# Mutating a minibinder against a DUF281 domain-containing protein

The target was a DUF281 domain-containing protein from Rhabditida.

Target sequence, possibly a single domain of the protein: MLHTRTTVTIVLALLQLLDLPRYVEAQYSDFGATTKYCYSCMSEDFLLHWPYLDEVYYRPINFTDHCFKIPARANIGMMPCSHSMCVTVIEPRILAGQHIGNNIIRGCFSGVFKHGATPRTATQNVLDTSCMRMPAHKLLPPRLAGRSSNRTVELCWCVGQLCNDYPSVAINRR

Starting minibinder: NLDDERLTQQAIDLVERYIRRTEADQDMSPAAKAQKLASDRAILAFNQRYLERMKEERRRANQ

Computed backbone of the complex, before any changes:
């Protein structure tokens, strides 16, 4: 009885010690790596509905209409993206069948979308910027995907340092 | 938190600028102007209520 309880206590303590090397290895895993960055922004209109959009998107570094065309000398903000691709998402705004402007998102793919899967073509490891049109609902959680219209978005991706300043898009007319 | 309140205040300021610009627009038809103002005022009211809710929650947490 006492012998068994003492043995269990020693085993539990040893198991706790066995976890220390794993914690140390995890702390060192990314040391010395050169960090890739992406521009991180959304056009200003995203701010108006942010309490609803926060369920779908991670917050960008900036809400700014400079997101349409990244100024060469402006610091609009960036986010780390060493294990994913830089993206640009262009959402056309349609009213009564007319294209009245766009909304735009730039960021790290894993740091923009809270839900949704990487498109298969986006995983082909291309060096240049690639773009595709896709249904908007494929970038939404399943709960919202059934309610979205048949609207399409343009998804562009690239793997270079701060590469997602392309494409540039005209600023909306209000 | 305080960051969320700051963002919500920024949304309020932005839509108030949109409302002022629309009110001053002399090229927009009266019907289009009325529709846009109604939509933007609803967005303003939503963000104002959301900001007040967050301030009340913070006040209770500080008691």
């Amino acid at each position: 009885m006492l012998h068994t309880r003492t043995t269990v206590t020693i085993v539990l303590a040893l198991l706790q010690l066995l976890d220390l090397p794993r914690y140390v290895e995890a702390q060192y895993s990314d040391f010395g790596a050169t960090t890739k960055y992406c521009y991180s922004c959304m056009s200003e209109d995203f701010l108006l509905h942010w309490p609803y959009l926060d369920e779908v998107y991670y917050r960008p570094i900036n809400f700014t209409d400079h997101c349409f065309k990244i100024p060469a000398r402006a610091n609009i903000g960036m986010m780390p993206c060493s294990h994913s691709m830089c993206v640009t998402v262009i959402e056309p705004r349609i009213l009564a069948g007319q294209h009245i402007g766009n909304n735009i998102i730039r960021g790290c793919f894993s740091g923009v979308f809270k839900h949704g899967a990487t498109p298969r073509t986006a995983t082909q490891n291309v060096l240049d910027t690639s773009c595709m049109r896709m249904p908007a609902h494929k970038l939404l959680p399943p709960r919202l995907a059934g309610r979205s219209s048949n609207r399409t978005v343009e998804l562009c991706w690239c793997v270079g340092q701060l590469c997602n300043d392309y494409p540039s898009v005209a600023i909306n007319r209000r | 938190n305080l960051d969320d309140e700051r963002l919500t205040q920024q949304a309020i300021d932005l839509v108030e600028r949109y409302i002022r610009r629309t009110e001053a627009d002399q090229d927009m038809s009266p019907a289009a102007k009325a529709q846009k103002l109604a939509s933007d005022r609803a967005i303003l009211a939503f963000n104002q209520r959301y900001l007040e809710r967050m301030k009340e929650e913070r006040r209770r947490a500080n008691q």

All structures and outcomes here were computed rather than measured, with each effect judged by comparing predicted interfaces.

## Leu7Phe/Asn47His

The first candidate, Leu7Phe/Asn47His, was a far poorer predicted binder than the starting design. Leu7, in the binder's first helix, had rested against the target's Leu47, Arg59 and Phe63, and phenylalanine kept only the last two. In the second helix, His47 preserved the hydrogen bond from Asn47 to the backbone of target Leu48 and added contact with target Pro51.

Nearby, binder Phe46 and Tyr50 lost their packing against target Tyr52 and Pro51, respectively. The bulkier replacements may have disturbed how both helices sat. The starting sequence remained the working design.

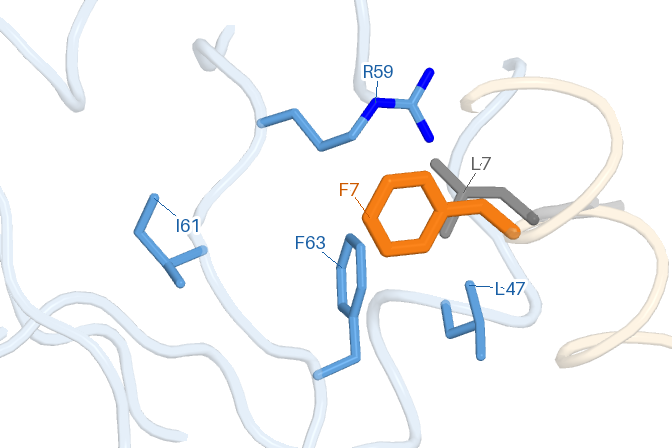
Leu7Phe, with the old side chain in gray, the new one in orange, and target Leu47, Arg59, Ile61 and Phe63 in blue. Each close-up shows one of several predicted models, with close polar atoms joined by dashes; a bond that most other predictions lack is treated as absent in the text.

## Gln10Ala/Leu14Tyr

Gln10Ala/Leu14Tyr, both in the first helix, was predicted to be very harmful. Gln10 had only grazed target Leu47, whereas Leu14 had packed against target Glu44 and Leu48. The candidate could not be placed reliably on the target, so its new contacts were unknown. Tyrosine may have been too large for the leucine's space, though its effect could not be separated from the alanine's.

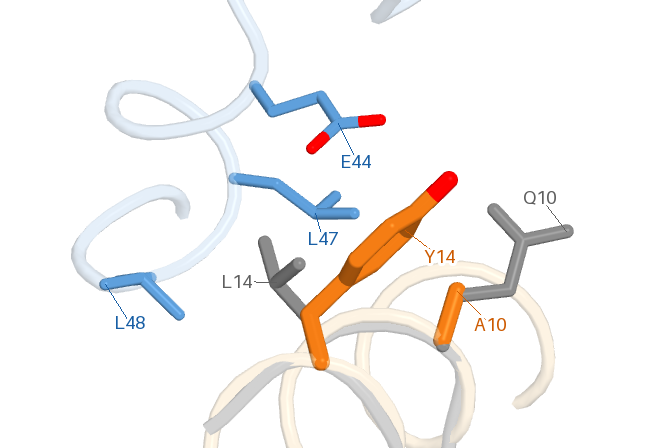
Gln10Ala/Leu14Tyr, overlaid on the working design's pose, with target Glu44, Leu47 and Leu48.

## Tyr18Asp/Tyr50Asn

Replacing two tyrosines in Tyr18Asp/Tyr50Asn gave a much poorer predicted binder. Tyr18, in the first helix, had hydrogen-bonded to target Asp45 and Arg174 and packed against Leu48 and Arg174. Binder Tyr50 had leaned on target Pro51. No dependable arrangement emerged for the new complex. Both aromatic surfaces were gone, and an aspartate at position 18 would plausibly be repelled by the target's Glu44 and Asp45.

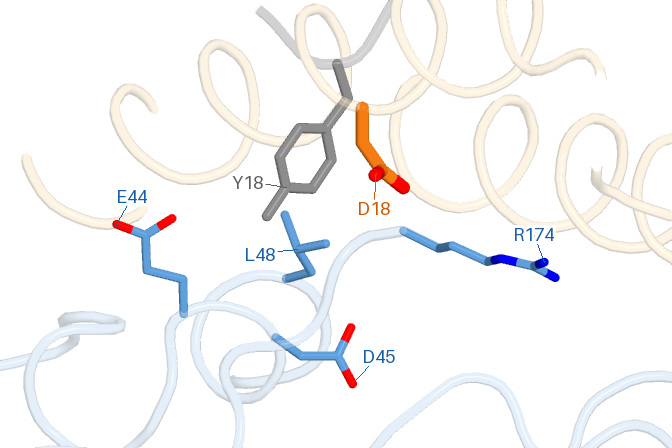
Tyr18Asp beside target Glu44, Asp45, Leu48 and Arg174.

## Leu7Ala/Asp40Glu

Leu7Ala/Asp40Glu was predicted to do substantial harm, and the binder's position became uncertain. Asp40, in the second helix, had made no consistent contact with the target. That left the shortening of Leu7 as the likelier cause, since alanine's single methyl group could hardly span the target's Leu47, Arg59 and Phe63.

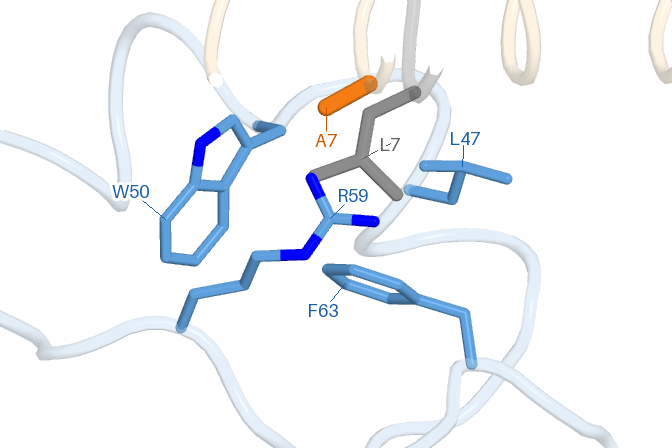
Leu7Ala with target Leu47, Trp50, Arg59 and Phe63.

## Leu7Gly/Arg21Lys

With Leu7Gly/Arg21Lys, the design became a far poorer predicted binder and had no convincing fit to the target. Glycine removed the packing side chain at position 7, and it also tends to destabilize helices. Farther along the first helix, Arg21 had touched target Arg174 despite their shared positive charge. Lysine preserved that charge and was probably the milder mutation.

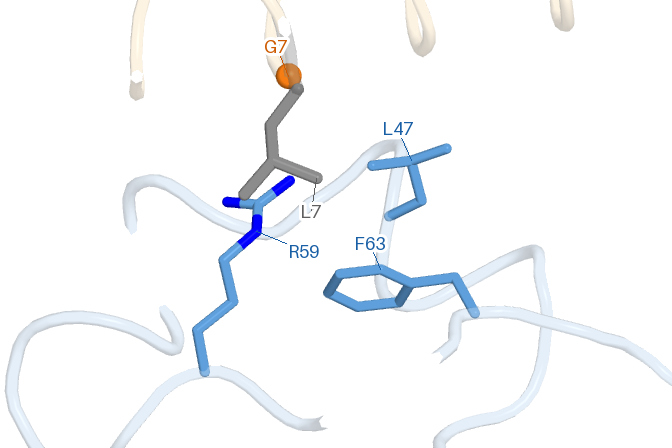
Leu7Gly facing target Leu47, Arg59 and Phe63.

## Leu7Gln/Phe46Arg

The pair Leu7Gln/Phe46Arg was predicted to be strongly harmful. It replaced a hydrophobic contact on each helix: Leu7 at the patch around target Phe63, and Phe46 against target Pro51 and Tyr52. The modelled complex was too uncertain to interpret, but polar and charged groups are costly to bury, which may have counted against both replacements.

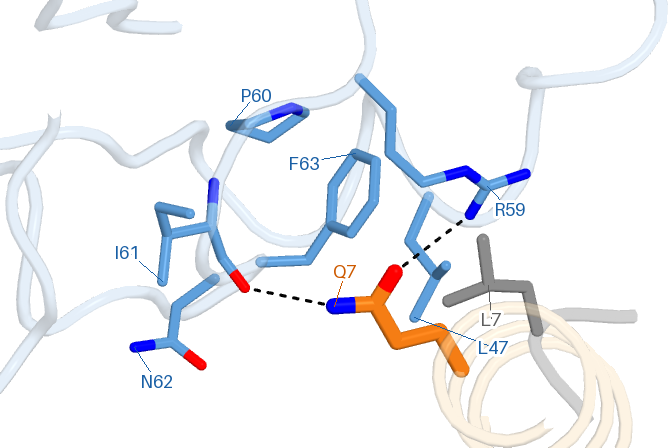
Leu7Gln among target Leu47, Arg59, Pro60, Ile61, Asn62 and Phe63.

## Arg21Lys/Phe46Met

Arg21Lys/Phe46Met was a poorer predicted binder than the working design. Lys21 no longer engaged target Arg174, removing both a packing contact and a possible repulsion. Met46 still lay against target Pro51 and Tyr52, and binder Tyr50 gained a hydrogen bond to target Asp54. A flexible methionine may have matched those two rings less well than a flat phenylalanine, although the lost contact at position 21 could also have mattered.

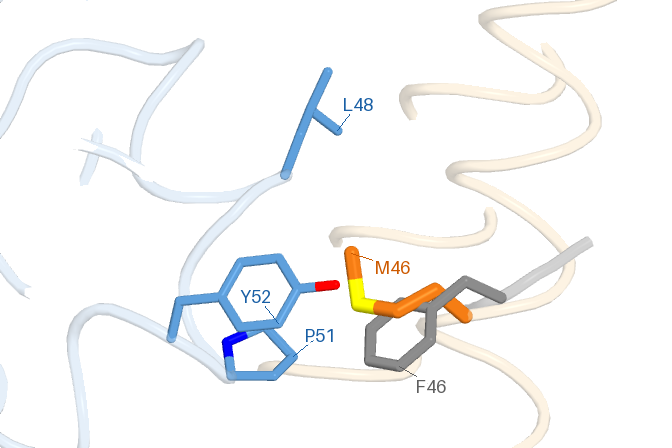
Phe46Met next to target Leu48, Pro51 and Tyr52.

## Tyr18Arg/Tyr50His

Tyr18Arg/Tyr50His was predicted to be helpful, and it became the working design. Arg18 exchanged the tyrosine's hydrogen bonds and packing for a salt bridge with target Asp45, though it also approached the positively charged target Arg93. His50 kept a ring against target Pro51, and binder Ala11 picked up contact with target Leu48.

Charge complementarity at position 18 offered a reasonable explanation, consistent with the poor showing of aspartate there. Histidine arrived in the same step, however, so neither mutation could take the credit alone.

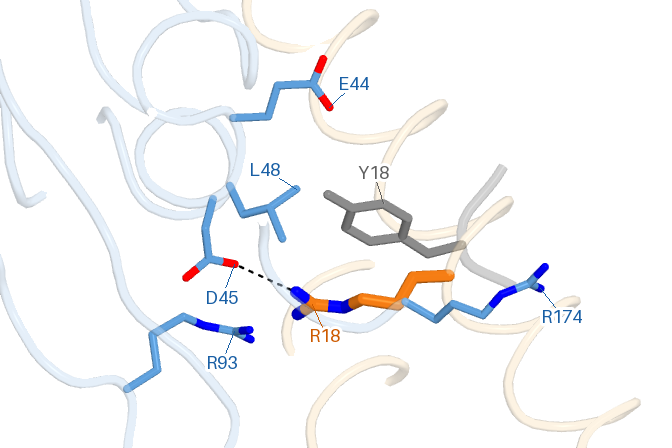
Tyr18Arg with target Glu44, Asp45, Leu48, Arg93 and Arg174.

## Asp40Asn/Arg49Ala

Adding Asp40Asn/Arg49Ala produced a better predicted binder, and both mutations were carried forward. Neither of these second-helix positions had a lasting contact with the target before or after. The differences appeared on the first helix, where Arg18 gained a salt bridge with target Glu44 and was no longer close to target Arg93, while Arg21 stopped packing against target Arg174. Removing the two charges may have subtly repositioned the binder, but the contacts did not show how.

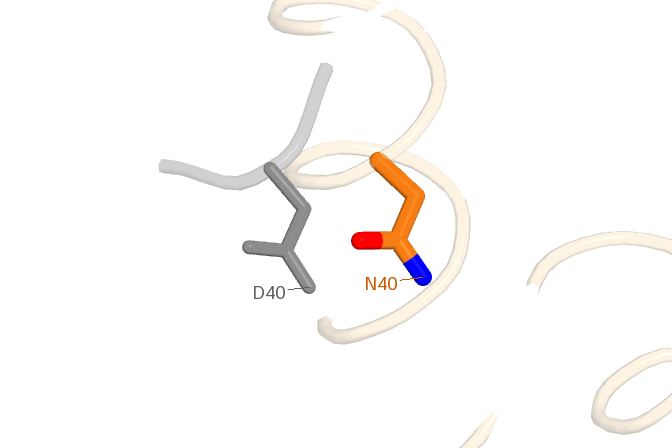
Asp40Asn, with no target residue near enough to be drawn.

## Asp3Ala/Ser39Glu

Asp3Ala/Ser39Glu was predicted to be harmless but brought no gain, so the working design stayed as it was. Near the start of the first helix, alanine brushed target Arg59 as lightly as aspartate had. Position 39, in the second helix, formed no persistent contact as either serine or glutamate.

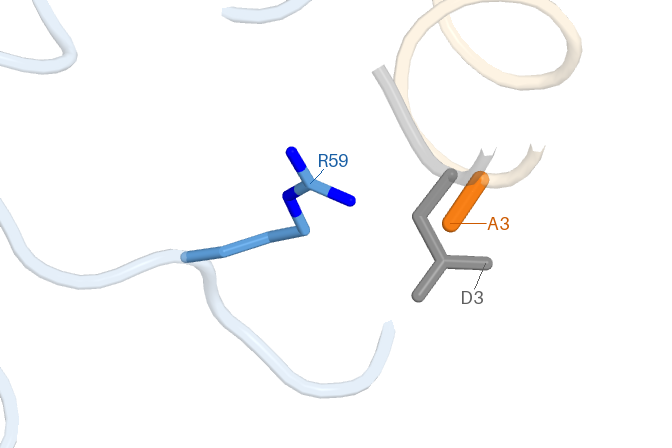
Asp3Ala near target Arg59.

## Ala11Lys/Phe46His

The candidate carrying Ala11Lys/Phe46His was a much poorer predicted binder, with no trustworthy placement on the target. Ala11, in the first helix, had nestled against target Leu47 and Leu48, where a long, charged lysine would probably struggle to fit. Histidine retained a ring at position 46, but offered a smaller, more polar partner for target Pro51 and Tyr52. Either mutation could have been responsible.

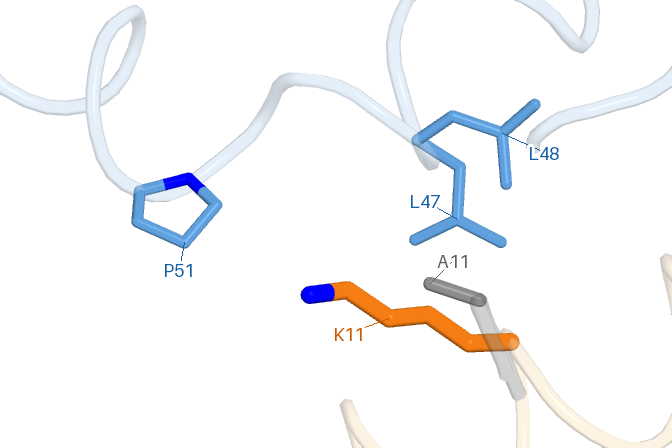
Ala11Lys beside target Leu47, Leu48 and Pro51.

## Asp3Ala/Asp27Ser

Asp3Ala/Asp27Ser made neither a better nor a poorer predicted binder and was not kept. Ala3 again only skimmed target Arg59, and position 27, in the binder's loop, had no stable target contact in either form. Binder Arg18 gained packing against target Leu48 without any evident benefit.

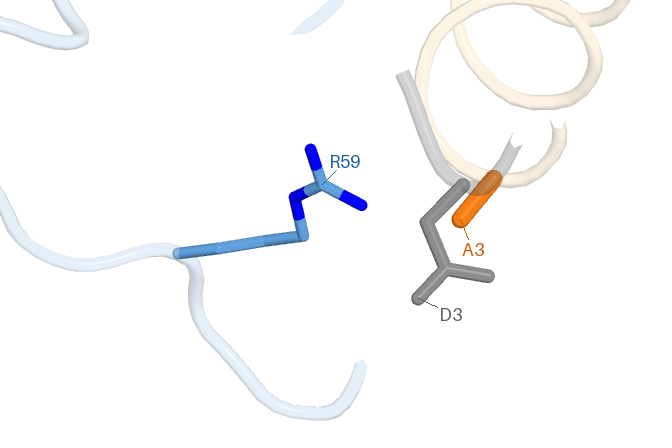
Asp3Ala shown with target Arg59.

## Glu16Gln/Glu52Ala

Removing a negative charge from each helix with Glu16Gln/Glu52Ala was predicted to be harmless, with no real improvement. Neither the glutamates nor their replacements engaged the target steadily, which probably explained the indifference. The working design was unchanged.

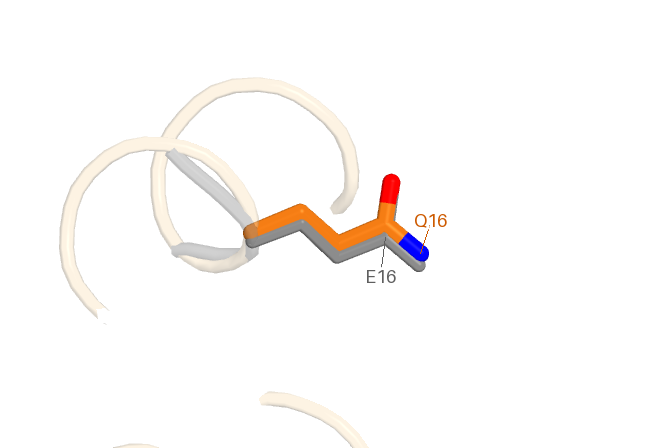
Glu16Gln, with no target residue within drawing distance.

## Leu7Phe/Phe46Gln

Leu7Phe/Phe46Gln was predicted to be severely harmful. In the working design, Leu7 fitted among target Leu47, Trp50, Arg59 and Phe63, but phenylalanine retained only Arg59. Gln46 lost target Pro51 and scarcely reached Tyr52. Both candidates containing Phe7 had thus lost packing at that position, suggesting that the site needed a particular shape as well as hydrophobicity.

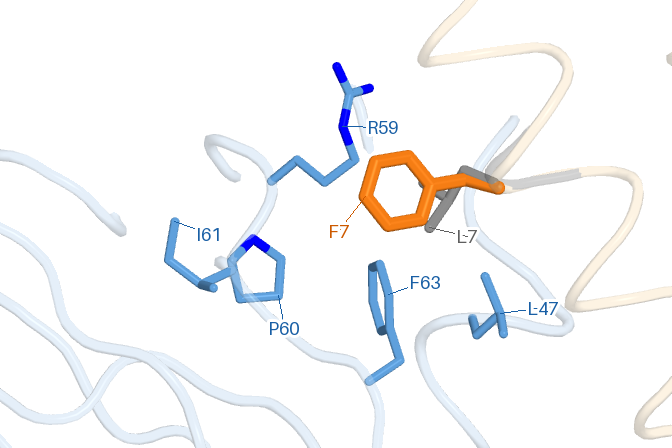
Leu7Phe, with the old binder overlaid on the new pose, alongside target Leu47, Arg59, Pro60, Ile61 and Phe63.

## Asp3Glu/Arg18Phe

Asp3Glu/Arg18Phe yielded a poorer predicted binder. Glu3 kept the same glancing contact with target Arg59. Phe18 packed against target Leu48 and Arg174 but gave up arginine's salt bridges to Glu44 and Asp45, and binder Ala11 lost touch with target Leu48. Since position 3 had already tolerated alanine, the missing salt bridges were the more likely cause.

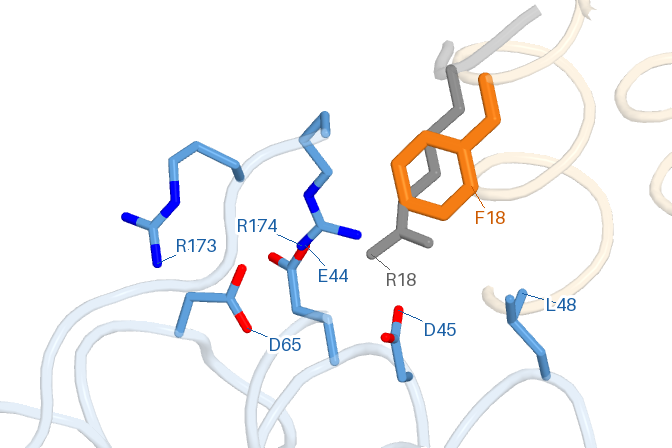
Arg18Phe with target Glu44, Asp45, Leu48, Asp65, Arg173 and Arg174.

## Gln10Arg/Ala11Ser

The neighboring mutations Gln10Arg/Ala11Ser made a far poorer predicted binder. The contacts did little to explain so large a drop: Ser11 still sat against target Leu47 and Leu48, and Arg10 grazed target Leu47, as glutamine had, along with Phe63. A hydroxyl against two leucines may have been unfavorable, as may a new charge beside the hydrophobic patch.

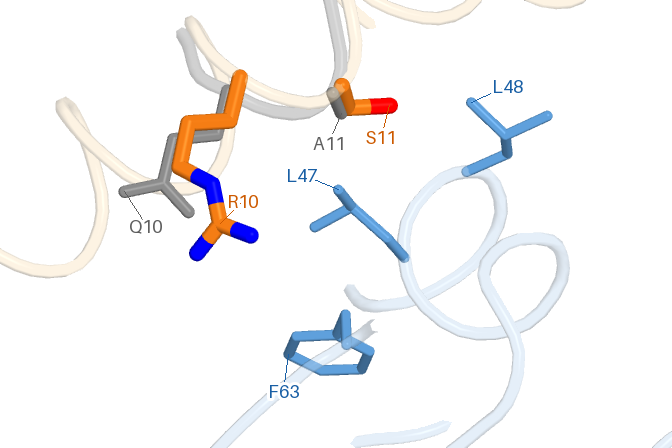
Gln10Arg/Ala11Ser facing target Leu47, Leu48 and Phe63.

## Leu7Arg/Lys36His

Leu7Arg/Lys36His was predicted to be harmful. Of leucine's packing partners, Arg7 kept only target Arg59, placing like charges together. Binder Arg18 also lost its salt bridge with target Glu44 and drew near target Arg93.

In the second helix, where Lys36 had hardly reached target Arg174, His36 packed against it and against target Leu95 and Ile100. Binder Val15 and Met28 gained contacts with target Leu48 and Arg174, respectively. These additions may have softened the loss at position 7, but the candidate was not kept.

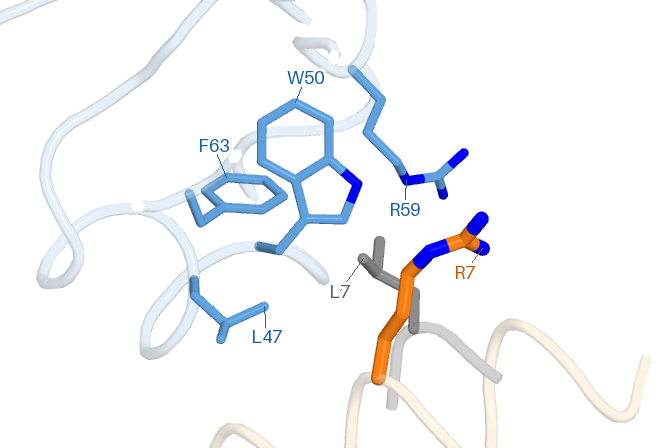
Leu7Arg among target Leu47, Trp50, Arg59 and Phe63.

## Tyr18Arg/Asp40Asn/Arg49Ala/Tyr50His

The best design overall combined Tyr18Arg/Tyr50His with Asp40Asn/Arg49Ala. It was a far better predicted binder than the starting design, and its interface was modelled with confidence.

Final sequence: NLDDERLTQQAIDLVERRIRRTEADQDMSPAAKAQKLASNRAILAFNQAHLERMKEERRRANQ

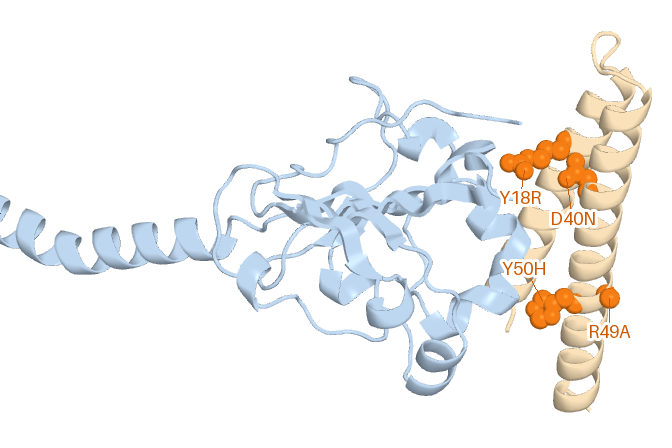
The whole final complex, with the target in pale blue, the binder in pale orange and the side chains that differ from the start as orange spheres.

## What this target wants from a binder

On the binder's first helix, the predictions favored a closely fitted hydrophobic stripe. Leu7 met target Leu47, Trp50, Arg59 and Phe63, the small Ala11 met target Leu47 and Leu48, and Leu14 met target Glu44 and Leu48. One turn later, they favored a positively charged arginine at position 18, paired with target Glu44 and Asp45, even though it and binder Arg21 lay near target Arg173.

On the second helix, the favored design had rings at positions 46 and 50: phenylalanine against target Pro51 and Tyr52, and histidine against Pro51. Binder Asn47 hydrogen-bonded to the backbone of target Leu48, while Ile43, which was never varied, packed against target Leu48 and His49. Away from the interface, neutral residues at binder positions 40 and 49 were predicted to help as a pair, and the mutations tried at 3, 16, 27, 39 and 52 appeared tolerable.

The predictions argued against shrinking or enlarging binder Leu7 or making it polar, and against polar or long side chains at 11, extra bulk at 14, acidic or purely hydrophobic residues at 18, and replacing Phe46. Because the mutations always came in pairs, these preferences remained inferences, best supported at positions 7, 18 and 46, where several candidates pointed the same way.